The site on human protein FAN (NSMAF) asks an antibody to handle charged and nonpolar chemistry side by side. A run of basic residues leads into a hydrophobic loop, and a nearby helical segment carries charges of both signs. A binder has to cover the nonpolar surface without burying a charge that lacks a partner.

Target sequence: NISEKLHMECKAEMVTPLVTNPGHVCITDTNLYFQPLNGYPKPVVQITLQDVRRIYKRRHGLMPLGLEVFCTEDDLCSDIYLKFYEPQDRDDLYFYIA

Starting antibody Fv: VH: EVQLVESGGGLVQPGGSLRLSCAASGFTFSSYHMNWVRQAPGKGLEWVSAISGSYGSTWYADSVKGRFTISRDNSKNTLYLQMNSLRAEDTAVYYCAKGYEVIDTYEFDYWGQGTMVTVSS VL: DIQMTQSPSSLSASVGDRVTITCRASQSISDYLNWYQQKPGKAPKLLIYAASSLQSGVPSRFSGSGSGTDFTLTISSLQPEDFATYYCQQDFKNLTFGQGTRLEIK

A model of the two together, with the target as the first chain:
């Protein structure tokens, strides 16, 4: 999307059943992106914000660092779990999407 | 009714050891983080340690790391704190506290009445 | 570590007074702030969580407010049973308590 306005960017990890991948989260007026940092060969994960059905804040250990993003149930949108390093980053993203 | 009852406090010399217990009832013990919080005489509250419900994850304040070990026995609804290499500054009332994780908060909604540990020559 | 500083350290007040106790965090903690009451010889009791949410069974004369770094616990009309020490606690990054505010009868 060539007309997208960047809202925020921060470091985070994407947690899957198989691996945890550190990377960057970017959010724009229309999309959420995650780009892995550790040589992971996958493309940038992109979620259109209008496809987000539910979003939940989660604690990770003793700190409020987790965010689950649930998408529409079509084949083009995957649910993701993000773990942030700072609570403020998780909360800023949550309040932007919610 | 949620109840937490601590025991095992007492007088001990510096360098000594004590094991504290906290008997829990009135809630599904294995579903909650459990915590130790202490209060030196005439002083404020200090969080000491936490343990997760079923995964065995543990956390410690820097002041006790390496000397104290938190554990739990979910079959007995009991929380433990093994305190080794005790120092005078460990003198305090030790409270057992239930961690309550309502969506995104971590507050201590129920506390025991405490057990006194005195570390003195 | 996030330091929690309470003000005043102690205060004297009369039954019926409006009492305000403040808590300041060394960095922003959003609304991740809890308040406890502790009477002598007793365990602490949770009053307020998430800065302003009243715990079940706590009288409505207690209220909390604030966000970011500055938080306030207010008792709208002080009762005899409210003489106690009050603690704030942040749960934003680890778990730390303020040093306490002792509320005494005048």

Every structure and effect described here is a prediction, and none rests on a binding measurement. The prefixes H: and L: mark the antibody's heavy and light chains, and residues without a prefix belong to the target. Numbering is sequential along each chain. Each mutant is made from, and compared with, the baseline, meaning the best design so far.

## L:K93Q

L:K93Q, in CDR-L3, is predicted to weaken binding. L:Lys93 lies against Met63 and forms a salt bridge with Glu86. The mutant cannot be placed reliably on the target, so its contacts are unknown, but losing the charge that pairs with Glu86 is a likely cause.

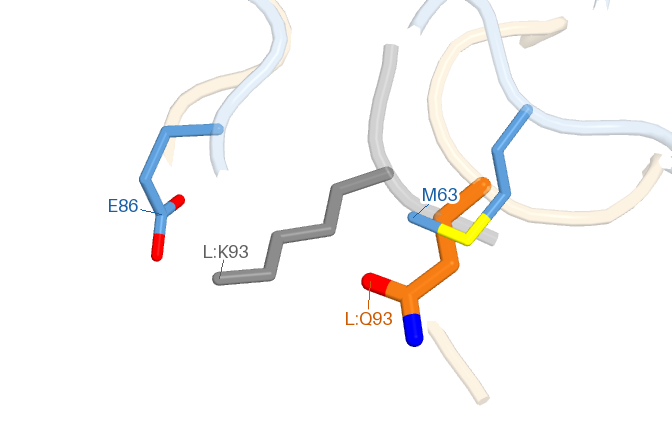
L:K93Q beside Met63 and Glu86, with the old side chain in gray, the new one in orange and target residues in blue. Dashes in these pictures mark polar contacts in a single prediction; the text follows the consensus of the predictions, so the two can differ.

## H:T105Y

With H:T105Y in CDR-H3, the modelled interaction gets stronger, and this mutant becomes the baseline. Threonine only grazes Arg59, and tyrosine does little more with Lys57 and Arg59, so the benefit is probably indirect.

Nearby, H:Val102 gains a contact with Arg58 and a backbone-to-backbone hydrogen bond with Arg59, while H:His33 meets Gly61. H:Asp104 also ceases to sit near the like charge of the target's Asp91. These shifts appear to outweigh the loss of H:Glu101's contact with Arg59 and of L:Tyr32's hydrogen bond to Asp91.

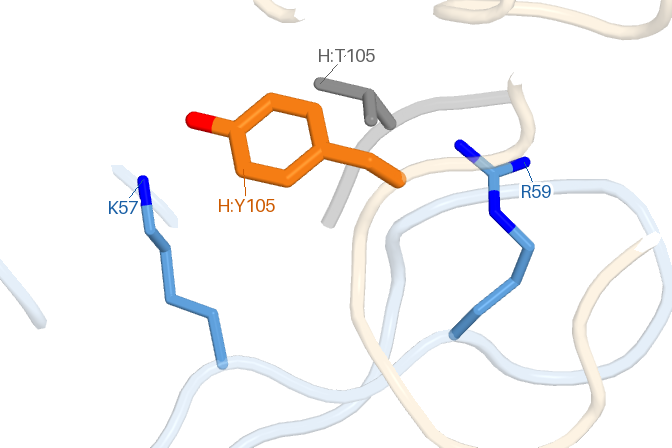
H:T105Y with target residues Lys57 and Arg59.

## L:D91W

The CDR-L3 mutant L:D91W is predicted to bind far more weakly. L:Asp91 holds Arg59 through a salt bridge and a backbone hydrogen bond. No trustworthy arrangement of the complex emerges with tryptophan, which removes the negative charge and adds considerable bulk. Either change could be responsible.

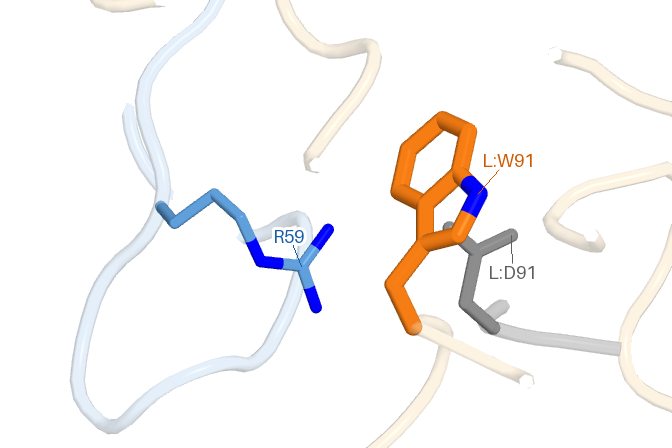
L:D91W with the target's Arg59.

## H:V102F

H:V102F leaves predicted binding about the same, so valine stays in CDR-H3. Phenylalanine keeps the main-chain hydrogen bond with Arg59 but gives up the packing against Arg58, and H:His33 loses its contact with Gly61. The backbone may matter more here than the side chain.

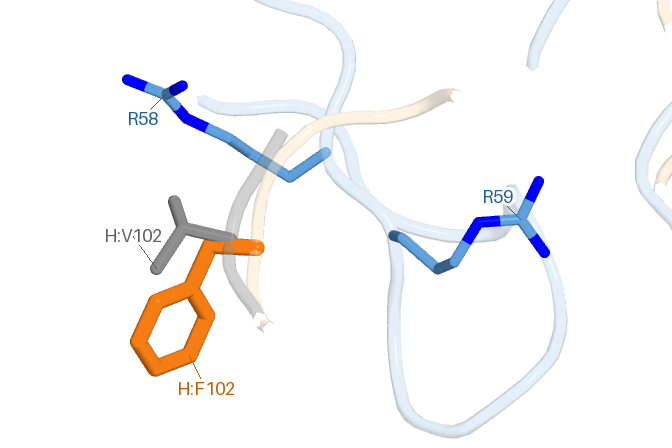
H:V102F beside Arg58 and Arg59 of the target.

## L:F92A

The modelled interaction gets slightly weaker with L:F92A in CDR-L3. The phenylalanine ring rests on Pro87, whereas alanine only brushes Leu62, Met63 and Pro64. L:Lys93 also loses its packing against Met63. The small penalty suggests that phenylalanine contributes only modestly.

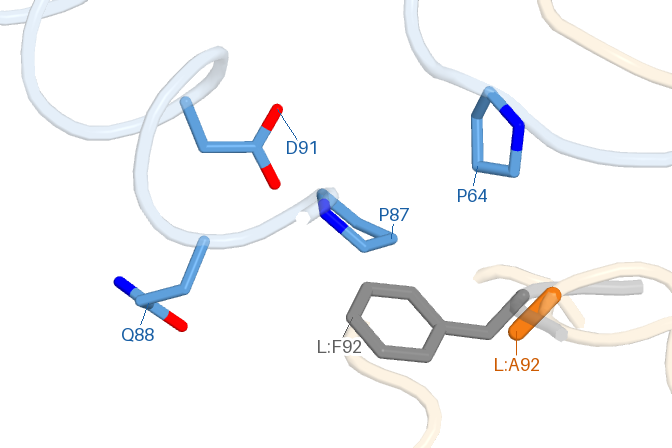
L:F92A with target residues Pro64, Pro87, Gln88 and Asp91.

## L:F92W

At the same position, L:F92W is predicted to strengthen binding greatly, and it is carried forward. Where phenylalanine packs only against Pro87, tryptophan reaches Pro64, Pro87, Gln88 and the target's Asp91. Its neighbour L:Lys93 gains a contact with Pro87 too. Aromatic rings pair well with proline, and the broader indole probably helps by covering more of the helix surface.

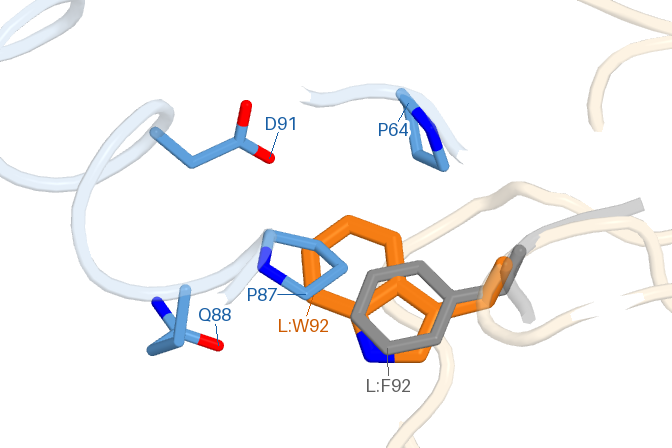
L:F92W with target residues Pro64, Pro87, Gln88 and Asp91.

## H:I103G

Predicted binding is essentially unchanged by H:I103G in CDR-H3, and the baseline stands. Neither residue does more than skim Arg59, but the surrounding contacts shift. H:Ala50 meets Leu62 and H:Glu101 meets Arg59. Against that, H:Val102 lets go of Arg58 and Arg59, L:Tyr32 loses its hydrogen bond to Arg90, and H:Asp104 again approaches the target's Asp91. The gains and losses may roughly cancel.

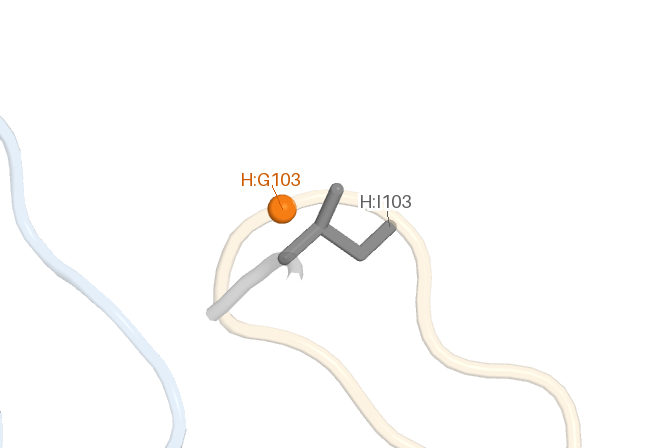
H:I103G, with no target residue near enough to be drawn.

## H:H33S

H:H33S, in CDR-H1, makes little difference to the modelled interaction and is not kept. Histidine lies against Gly61, while serine has no lasting contact with the target. Leu62 loses H:Tyr106 as a partner but gains packing from L:Leu95 and a main-chain hydrogen bond with L:Asn94. The histidine contact therefore seems replaceable.

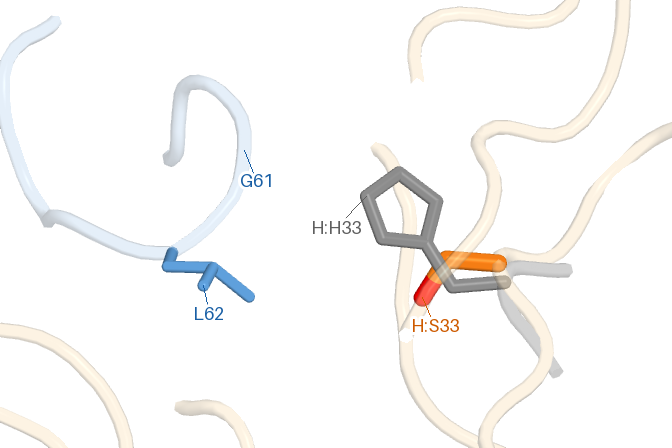
H:H33S beside the target's Gly61 and Leu62.

## H:Y55H

The CDR-H2 mutant H:Y55H is predicted to bind about as tightly as the baseline, which is retained. Tyrosine scarcely reaches Gly61 and histidine makes no consistent contact, as befits a position on the rim. The contacts of H:His33 with Gly61 and L:Trp92 with Pro64 disappear at no evident cost.

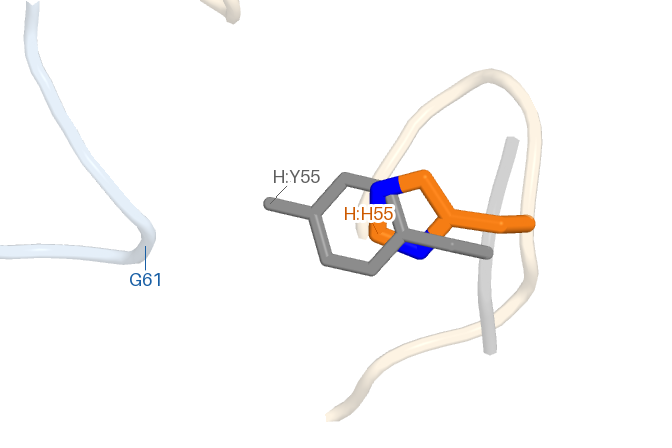
H:Y55H with the target's Gly61.

## L:W92R

With L:W92R, the modelled interaction gets much weaker. Arginine still touches Pro87, and it adds a hydrogen bond to Gln88 and a salt bridge with the target's Asp91. However, tryptophan's packing against Pro64, Gln88 and Asp91 is gone, as is the contact of L:Lys93 with Pro87. The polar bonds, which must compete with water, apparently cannot replace a broad aromatic face.

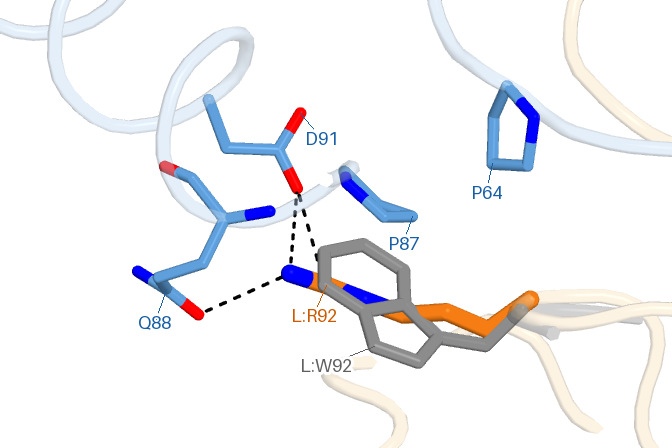
L:W92R with target residues Pro64, Pro87, Gln88 and Asp91.

## H:H33F

H:H33F is predicted to weaken binding. Phenylalanine keeps histidine's contact with Gly61 and adds one with Leu62, but the main-chain hydrogen bond between H:Val102 and Arg59 is lost. That bond also disappears in H:I103G without a net penalty, so it is an incomplete explanation. A bulky nonpolar group may simply fit this position poorly.

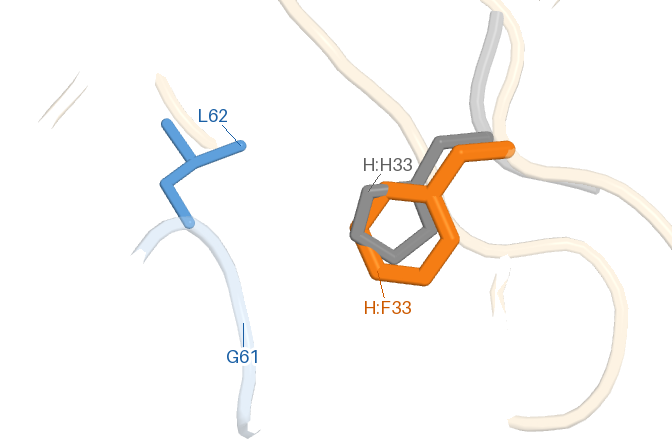
H:H33F beside the target's Gly61 and Leu62.

## H:I103Q

The H:I103Q mutant is predicted to bind slightly more tightly and becomes the baseline. Glutamine, like isoleucine, has only a glancing contact with Arg59. Elsewhere, H:Ala50 picks up Leu62 and L:Trp92 loses Pro64. These contacts do not account for the small gain.

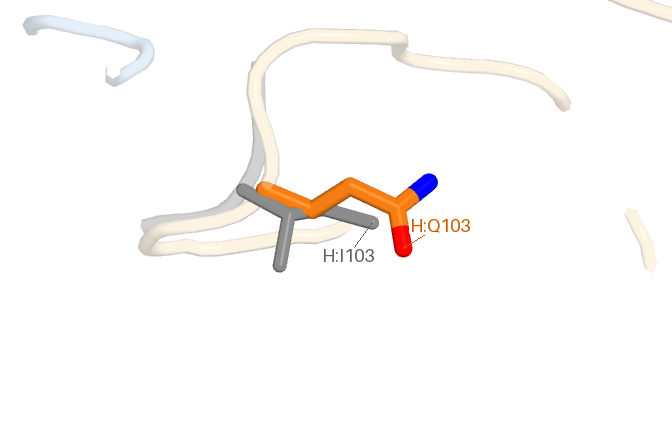
H:I103Q, with no target residue close enough to show.

## H:H33L

Substituting leucine in H:H33L makes the modelled interaction weaker. Histidine's packing against Gly61 gives way to marginal contact with Gly61 and Leu62. H:Ala50 loses Leu62, while L:Trp92 regains Pro64. Since serine is tolerated and phenylalanine is not, nonpolar bulk is a likelier cause than the lost Gly61 contact.

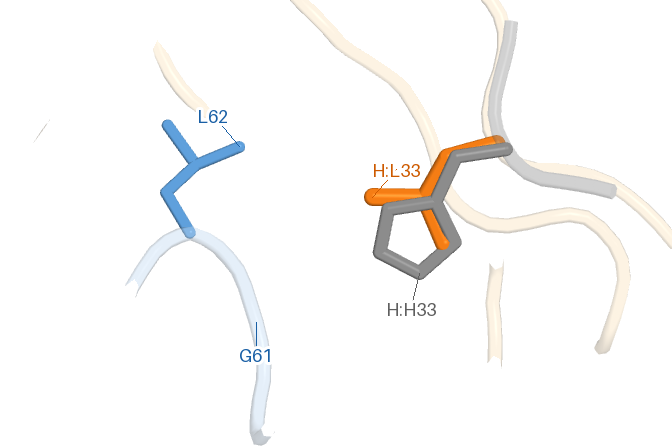
H:H33L beside the target's Gly61 and Leu62.

## H:W59Y

H:W59Y, in CDR-H2, has no clear effect on predicted binding, and tryptophan stays. Both rings cover Gly61 and Leu62, which suggests that the smaller aromatic is enough. The mutant does lose the contacts of H:Ala50 with Leu62 and H:Asp104 with Arg58.

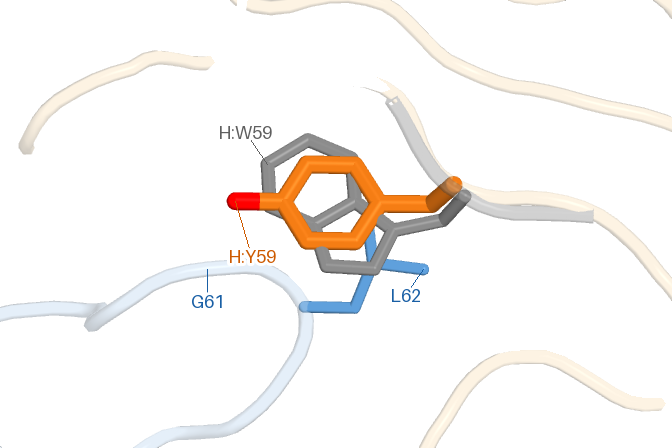
H:W59Y with target residues Gly61 and Leu62.

## The final design

The best design overall is H:I103Q+H:T105Y+L:F92W. It is predicted to bind far more tightly than the starting antibody, and its interface is modelled with confidence.

Final sequence: VH: EVQLVESGGGLVQPGGSLRLSCAASGFTFSSYHMNWVRQAPGKGLEWVSAISGSYGSTWYADSVKGRFTISRDNSKNTLYLQMNSLRAEDTAVYYCAKGYEVQDYYEFDYWGQGTMVTVSS VL: DIQMTQSPSSLSASVGDRVTITCRASQSISDYLNWYQQKPGKAPKLLIYAASSLQSGVPSRFSGSGSGTDFTLTISSLQPEDFATYYCQQDWKNLTFGQGTRLEIK

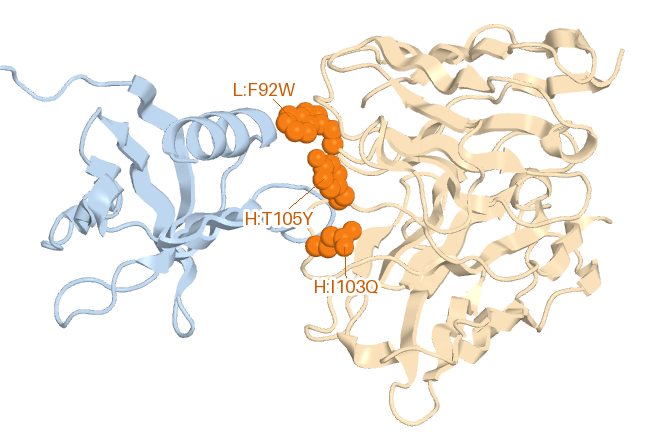
The whole final complex, with the target in pale blue, the antibody in pale orange and the side chains that differ from the start as orange spheres.

## What the predictions favor

The clearest preferences lie in CDR-L3: aspartate at L:91 to pair with Arg59, tryptophan at L:92 to cover the helix around Pro87, and lysine at L:93 to pair with Glu86. Removing either charge is disfavored in the substitutions tested, as is trading the indole for arginine, even with a salt bridge on offer.

In CDR-H3, the predictions favor tyrosine at H:105 and, slightly, glutamine at H:103, although both hardly touch the target. Direct contact comes from H:Val102 with Arg58 and Arg59, from H:Asp104, which pairs with Arg90, and from H:Tyr106 against Arg59 and Leu62. The last two are untested by substitution, as are L:Tyr32 by Pro64 and Arg90, and H:Trp47 and H:Ala50 by Leu62.

Over Gly61 and Leu62, either tryptophan or tyrosine serves at H:59. At H:33, the predictions favor histidine or serine and argue against large nonpolar side chains, despite the hydrophobic loop nearby.